Designing a helical minibinder against a WYL domain-containing protein

The site on this target, a WYL domain-containing protein from a Gemmatimonadales bacterium, mixes nonpolar side chains with charged ones and stretches of accessible backbone. The chemical problem is to cover such a surface while giving polar groups, on both proteins, a substitute for the water they lose.

Target sequence, which may be one domain of the protein: MPEPRRTPVPLRTPQEMSNGERLVRAILERRAVRLIYQGLPREIEPHMVGLHEAGEPILVAYRTGGYSHSGELPGCRTFITTEIERVEESDAPFPRARSDFTDQFYSMLEIFAKV

Starting binder, 74 residues in three helices: QSSSRRRRIRRLIRAFARMSKEEKRRFLRSFREEAERRGLNGSSFGSSASAERVIAFFRLFFRHLEERLRRRRQ

In silico complex, binder last:
Amino acid sequence: MPEPRRTPVPLRTPQEMSNGERLVRAILERRAVRLIYQGLPREIEPHMVGLHEAGEPILVAYRTGGYSHSGELPGCRTFITTEIERVEESDAPFPRARSDFTDQFYSMLEIFAKV
Amino acid sequence: QSSSRRRRIRRLIRAFARMSKEEKRRFLRSFREEAERRGLNGSSFGSSASAERVIAFFRLFFRHLEERLRRRRQ
């Protein structure tokens, strides 16, 4: 009889995830993140990563804090994912999509993940 | 290192963006067919799909694009 297979050697979780992969995970887990975007920190709730019709991947996220231009209110913003310098994951959850979020507003060729 | 991966992804996205609308459509159709063969359907995402499957779908896009561009040079 063949030997019973023991628990396989743990697959190495990729030690280095891309910014896009971190955002996809945060979307699915509904966790807030902090971005370094164009050199400045942003606190956000990531809602969707998709491929914009122009061919660039974008993040749609509700900005909760961090740097804002003169008096910008909280709300959904788009970020070009290739311009995100760093994604810092957080333990802070958010329970559901913000009411001003709708995926139909964004012209997406493909949606990779959404809340 | 993440900056090296960022540069690779940026290069791939630039190449995709330069494709014509028709080339983009053909590429995306090919990508979706390959994803479906692997059980990585995009339409199921956002409910109970595991993060690993969704990340695999996302990674497949870039891998499929890189393979397409490599074959064009050969």

All structures and binding effects here are computed rather than measured, and the predictions may be mistaken. Each round mutates the running best, initially the starting binder, and is judged against it.

Round 1. The binder receives F16G in helix 1 and L28Q in helix 2. Its F16 lies against target L51, G55 and L109, and its L28 also meets L109. The pair is predicted to weaken binding greatly and is dropped. The binder sits differently, with G16 grazing target L28 and Q28 against target R25. Losing nonpolar cover around L109 probably undermines the original arrangement.

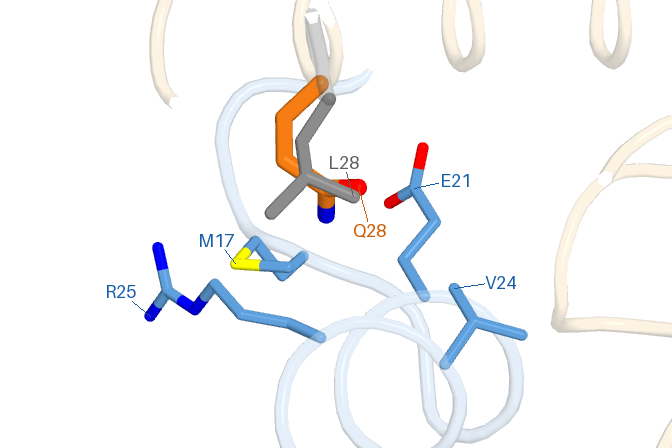
L28Q near target M17, E21, V24 and R25, with the old binder laid onto the new pose (old side chain gray, new one orange, target residues blue). Here and below, any dashes link polar atoms that lie close in one sampled model; the text goes by what most predictions agree on, which may be fewer bonds.

Round 2. A51V and I55L both fall in helix 3, where A51 only brushes target L28 and I55 rests on target E21 and V24. Together they are predicted to strengthen binding, and both enter the running best. V51 reaches target R25 and L28, L55 adds target M17, and binder R5 settles against target E16. Fuller nonpolar coverage is the likely benefit, though neither mutation is tested alone.

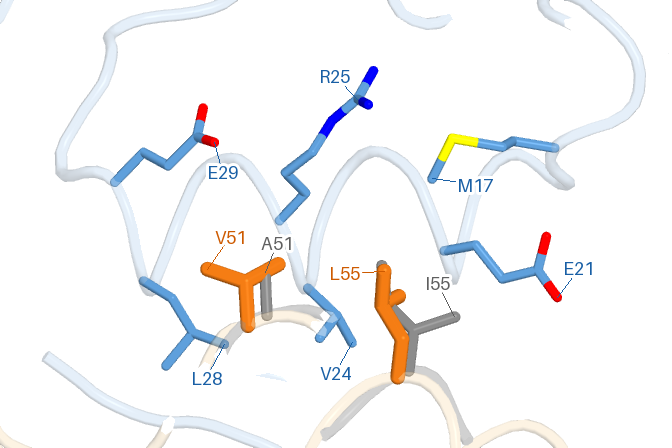
I55L and A51V beside target M17, E21, V24, R25 and L28.

Round 3. F16M alters the ring facing target L51, G55 and L109. In helix 3, F58R replaces a ring on target G20, E21, V24 and F112, and R59H replaces a salt-bridge partner of E21. Predicted binding weakens sharply, so the running best stands. M16 retains only L109, R58 retains G20 and F112, and H59 makes no salt bridge. Thinner packing and the lost charge pair may both contribute.

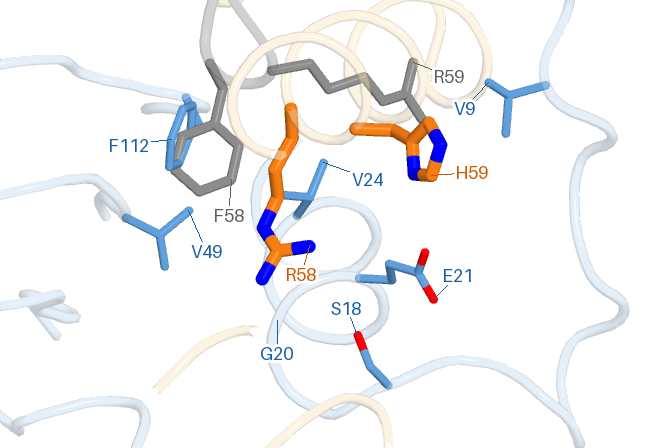
F58R and R59H with target V9, G20, E21, V24 and F112.

Round 4. This round combines R32E, F45L and F61L. Binder R32 hydrogen-bonds to the backbone of target L109 and pairs with E110, loop residue F45 touches target I111, and F61 in helix 3 covers target L51 and F112. The set is predicted to weaken binding severely. The variant cannot be placed reliably, so its contacts are unknown, but a glutamate facing E110 could be repelled, and leucines fill less space than the rings do.

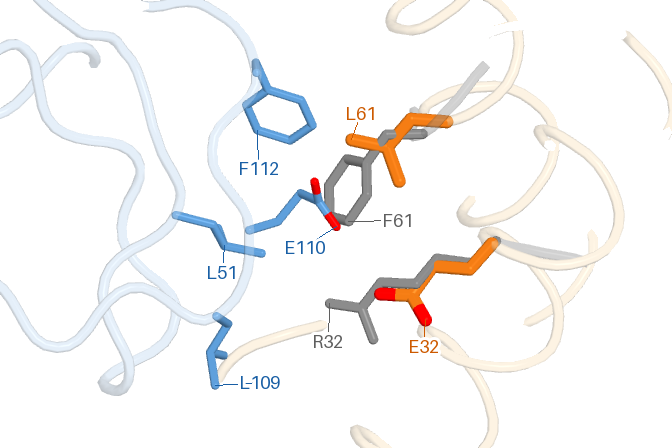
R32E and F61L, laid onto the earlier pose, near target L51, L109, E110 and F112.

Round 5. R6E and I9T in helix 1 accompany F61L. In the running best, R6 bonds to the backbone of target E85, I9 skims target S18, and F61 meets target L51 and F112. The prediction is much weaker binding. E6 moves to target S18 and N19, bonding to the latter's backbone, T9 stays marginal, and L61 loses L51. That gap is a plausible cause, although the polar threonine may also carry a cost.

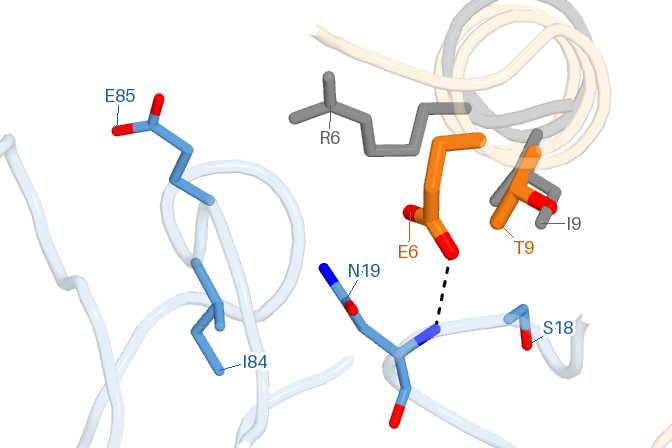
R6E and I9T among target S18, N19, I84 and E85.

Round 6. R10Y replaces a helix 1 arginine that touches target T82 and bonds to its backbone, while F16L and F61Y change the rings that share target L51. Binding is predicted to weaken greatly, and no dependable pose emerges. The region around L51 may be sensitive to side-chain shape or an added hydroxyl, but the change at binder position 10 cannot be excluded.

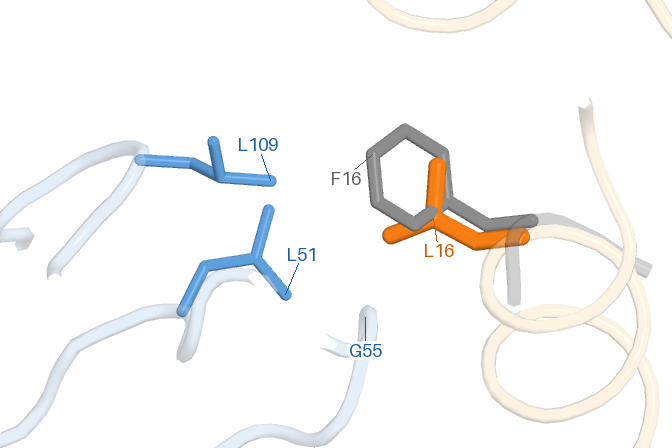
F16L, laid onto the earlier pose, beside target L51, G55 and L109.

Round 7. Helix 3 takes L55Y and F57Y, where L55 contacts target M17, E21 and V24 and F57 lies on target E110 and F112. The tyrosines are predicted to weaken binding substantially. Y55 bonds to the backbone of E21 and Y57 to E110, yet the binder shifts and its F58 loses target G20 and V24. New hydrogen bonds apparently do not make up for disturbed packing nearby.

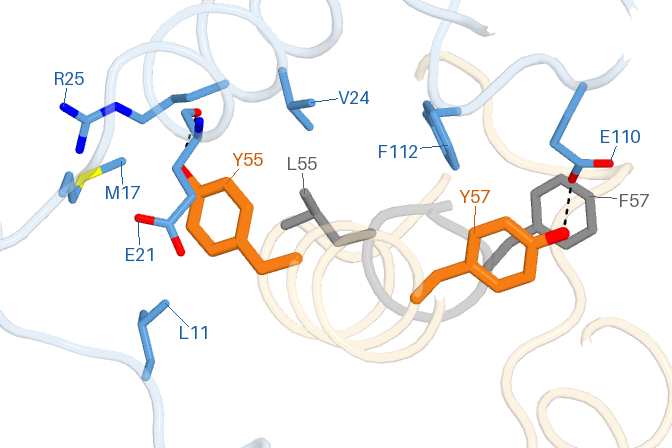
L55Y and F57Y with target L11, M17, E21, V24, E110 and F112.

Round 8. R32L removes the arginine that engages target L109 and E110, and F58V shrinks the side chain over target G20, E21, V24 and F112. Modelled binding is far weaker, with no trustworthy placement of the binder. Leucine cannot form a salt bridge, and valine is short and less suited to a helix, so either mutation could be responsible.

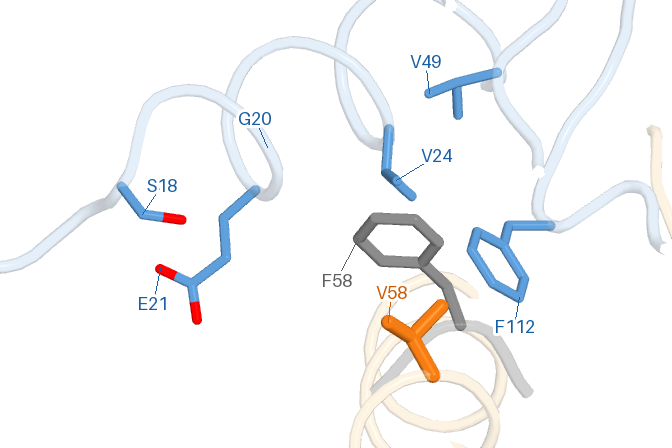
F58V near target G20, E21, V24 and F112.

Round 9. The mutations are R6P, at the residue bonded to the backbone of target E85, and F45Y, at the loop ring on target I111. Predicted binding is essentially unchanged, and neither is kept. Neither new residue holds a steady target contact, while binder R5 gains a salt bridge to target E21. The old contacts seem dispensable, or else that bridge offsets their loss.

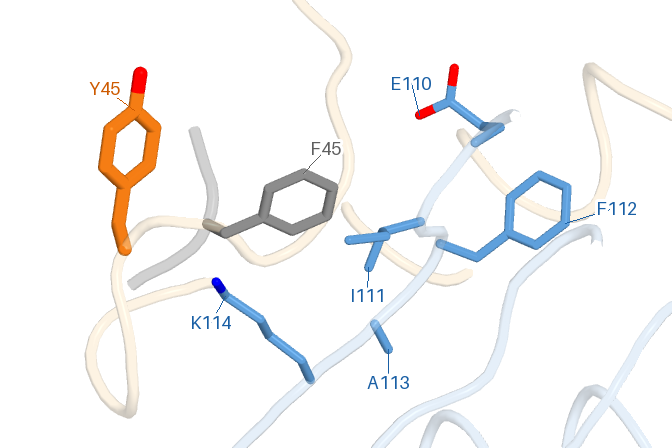
F45Y alongside target E110, I111, F112 and K114.

Round 10. F16M and F61Y revisit the rings around target L51, and V51A restores alanine where the binder's valine meets target R25 and L28. This combination is predicted to weaken binding greatly. The pose is too uncertain to read contacts from. Undoing part of round 2 while altering both rings plausibly sacrifices too much nonpolar fit.

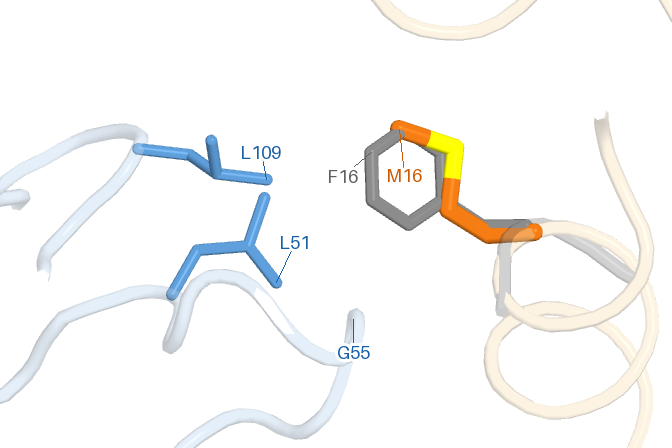
F16M, laid onto the earlier pose, with target L51, G55 and L109.

Round 11. A17G changes a helix 1 alanine resting on target G55, and K24D changes a helix 2 lysine at the fringe of target A54, G55 and L109. A large weakening of binding is predicted, and the complex has no reliable geometry. Such modest contacts hardly explain it. Glycine and aspartate are both poor helix formers, so the damage may lie in the binder's own fold.

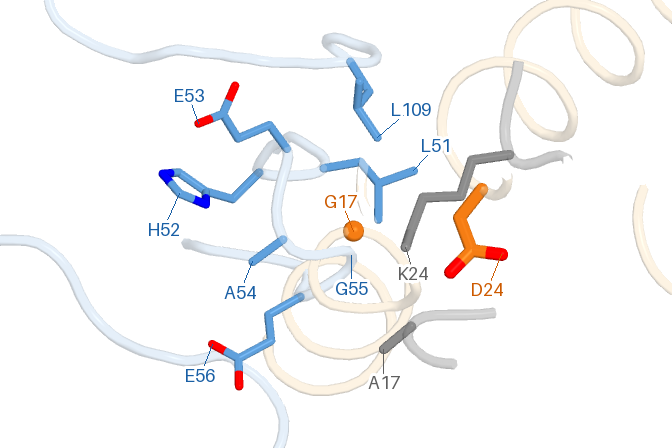
K24D and A17G, laid onto the earlier pose, near target A54, G55 and L109.

Round 12. R32M, V51L and F61Y come together. Binder R32 engages target L109 and E110, V51 meets target R25 and L28, and F61 covers target L51 and F112. Binding is expected to weaken markedly, and the binder finds no convincing position. Every variant carrying F61Y fares this way, which casts suspicion on the hydroxyl, but the lost charge or the larger leucine could also matter.

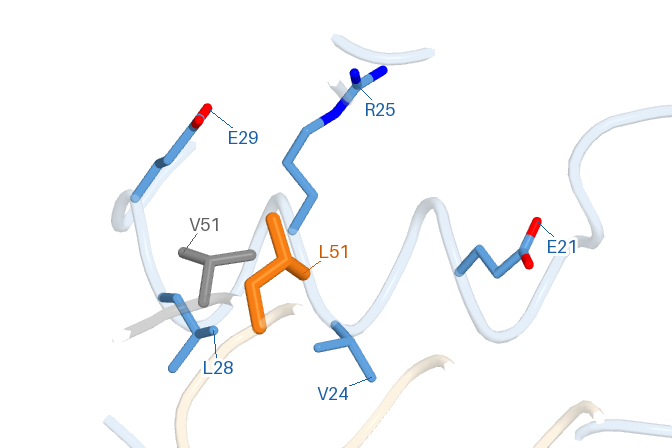
V51L facing target V24, R25, L28 and E29.

Round 13. In helix 1, R6K replaces the partner of the target E85 backbone, and A17P replaces the alanine on target G55. The pair is predicted to weaken binding. P17 still touches G55, but K6 has no lasting contact, and binder R10 loses its bond to target T82. Proline lacks the backbone hydrogen that a helix uses, so it may distort this one.

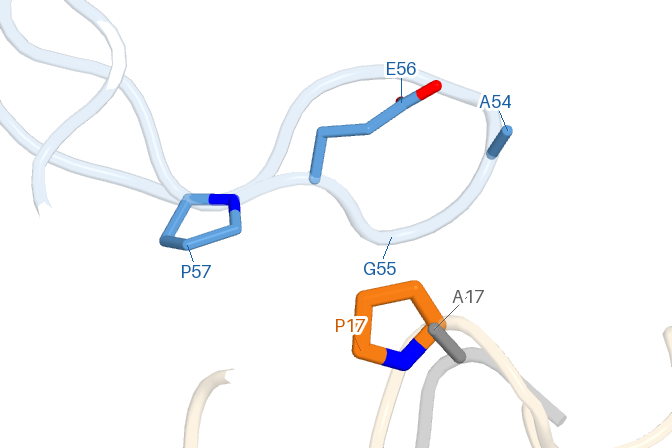
A17P beside target A54, G55, E56 and P57.

Round 14. R6Y and R10L replace arginines bonded to the target backbone at E85 and T82, respectively, and F57G removes the ring on target E110 and F112. Predicted binding weakens. Y6 takes over the bond to T82 and L10 stays against that residue, whereas G57 makes no steady contact. The missing ring, with glycine's flexibility in helix 3, is a likely cost.

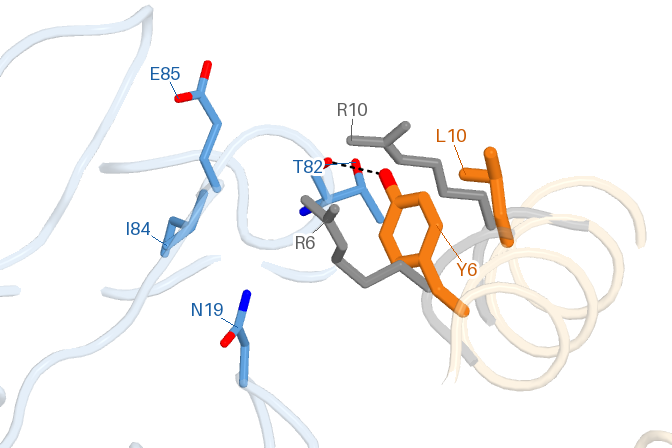
R6Y and R10L with target N19, T82, I84 and E85.

Round 15. The binder takes R6E, I13L and V54A. Its R6 bonds to the backbone of target E85, I13 in helix 1 lies on target P57 and T82, and V54 in helix 3 touches target L28. The set is predicted to strengthen binding, and all three join the running best. E6 bonds to the backbone of target N19, L13 keeps the same partners, and A54 makes only light contact. Binder R5 gains a salt bridge to target E21, and binder R10 moves its backbone bond to target I84. This polar rearrangement may help, but R6E also appears in the much weaker variant of round 5, so it guarantees no gain.

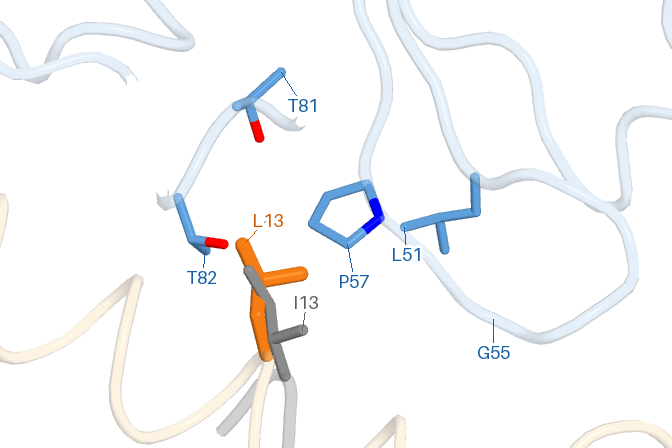
I13L near target L51, P57, T81 and T82.

Round 16. R5M, F16T and R59W are tried next. Binder R5 bonds to the backbone of target E16, touches M17 and S18, and shares target E21 with binder R59, while F16 covers target L51, G55 and L109. These mutations are predicted to weaken binding. M5 and W59 reach target R12 and W59 hydrogen-bonds to E21, but T16 loses steady contact. The additions probably cannot replace the ring and the salt bridges.

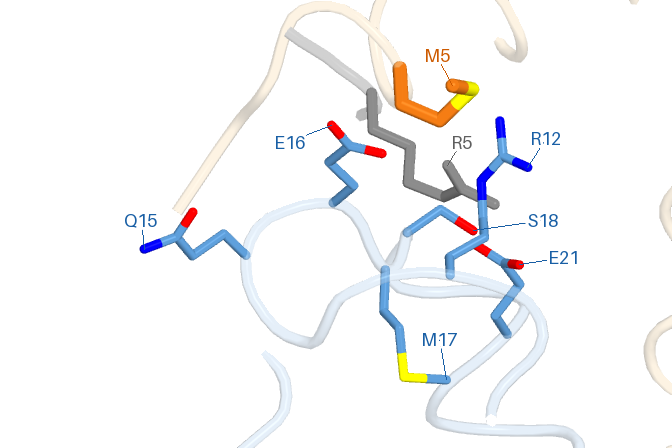
R5M among target R12, E16, M17, S18 and E21.

Round 17. L28I and F31A in helix 2 come with N41L in a loop. Binder L28 rests on target L109, F31 just reaches target E110, and N41 has no regular partner. Predicted binding holds about level, and the running best stays. I28 keeps L109, while A31 and L41 make no steady contact. Binder K24 closes on L109 as R32 loses its bond there. Preserved nonpolar contact may explain the tolerance.

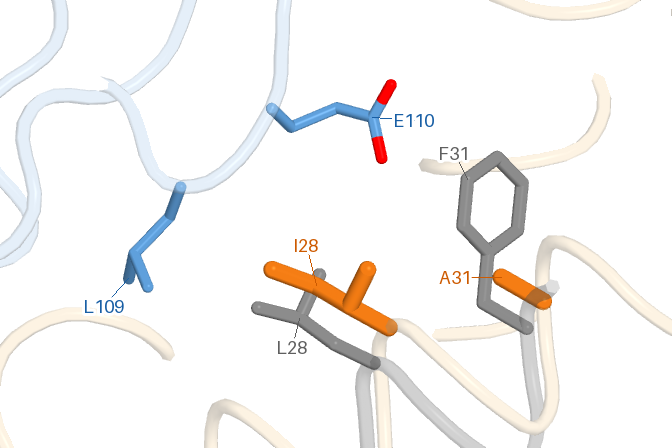
L28I and F31A next to target L109 and E110.

Round 18. L28I returns with S48R and F58L in helix 3. Binder L28 touches target L109, S48 has no persistent contact, and F58 lies over target G20, E21 and F112. The computed effect on binding is about neutral, and the mutations are not adopted. I28 and L58 keep the same partners, and R48 stays unengaged. Position 58 thus seems to need nonpolar reach more than an aromatic ring.

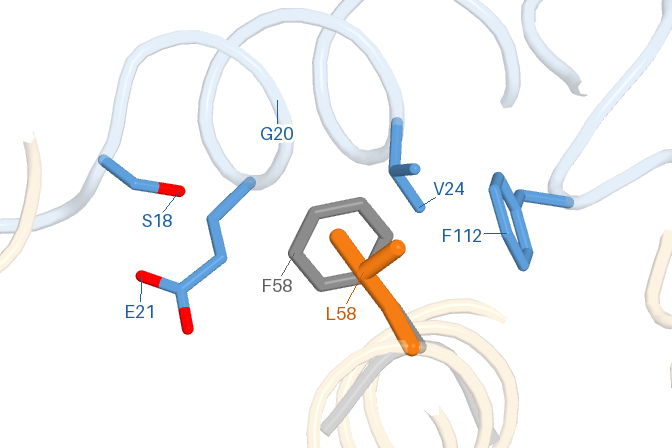
F58L with target G20, E21, V24 and F112.

Round 19. The mutations are R32K, L55Y and F58Q. Binder R32 engages target L109 and E110, L55 covers target M17, E21 and V24, and F58 meets target G20, E21 and F112. Binding is predicted to weaken. K32 keeps the salt bridge but not the backbone bond, Y55 adds target R25, and Q58 loses E21. A polar residue at 58 or excess bulk at 55 would each fit earlier rounds.

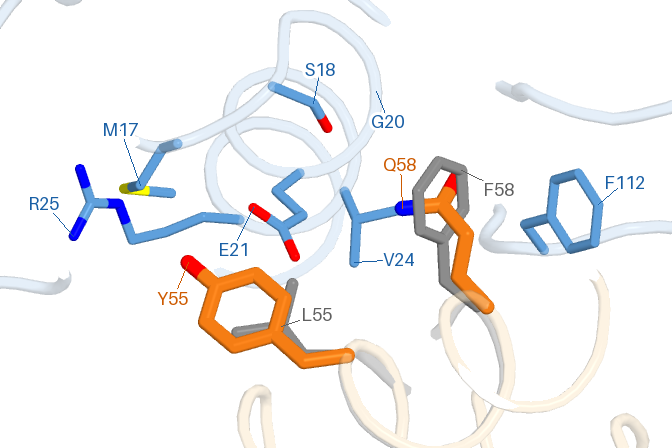
F58Q and L55Y near target M17, G20, E21, V24, R25 and F112.

The best design overall comes from round 15. It carries R6E, I13L, A51V, V54A and I55L, has a confidently modelled interface, and is predicted to bind much more strongly than the starting binder.

Final sequence: QSSSRERRIRRLLRAFARMSKEEKRRFLRSFREEAERRGLNGSSFGSSASVERALAFFRLFFRHLEERLRRRRQ

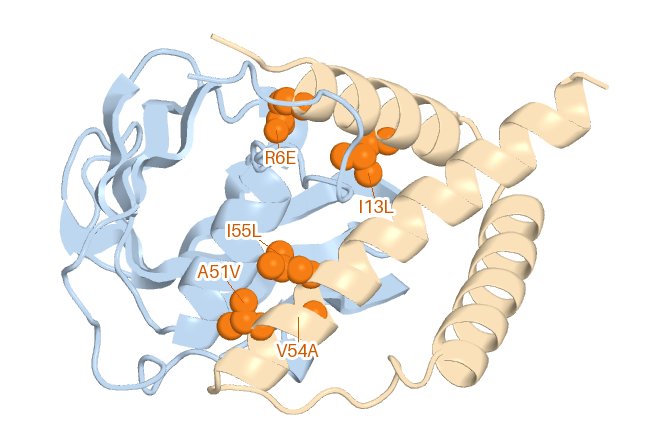
The whole final complex, with the target pale blue, the binder pale orange, and side chains that differ from the start as orange spheres.

The predictions favor a nonpolar core, with binder F16, F57 and F61 covering the target strands around L51, L109 and F112. Every variant that changes one of these rings is predicted to bind more weakly, although each also carries other mutations. Binder position 58 accepts phenylalanine or leucine, and positions 13 and 28 accept leucine or isoleucine. Along the target helix bearing V24 and L28, the favored combination is aliphatic: valine at binder position 51, alanine at 54 and leucine at 55.

Around that core, the predictions favor arginines at binder positions 5 and 59 for target E21, and at 32 for target E110. Binder E6 and R10 supply bonds to the target backbone, though position 6 appears adaptable. The changes to avoid, as far as grouped mutations can show, are small or polar replacements for the core rings, tyrosine at 55, loss of the positive charges facing the target's glutamates, and glycine or proline at 17.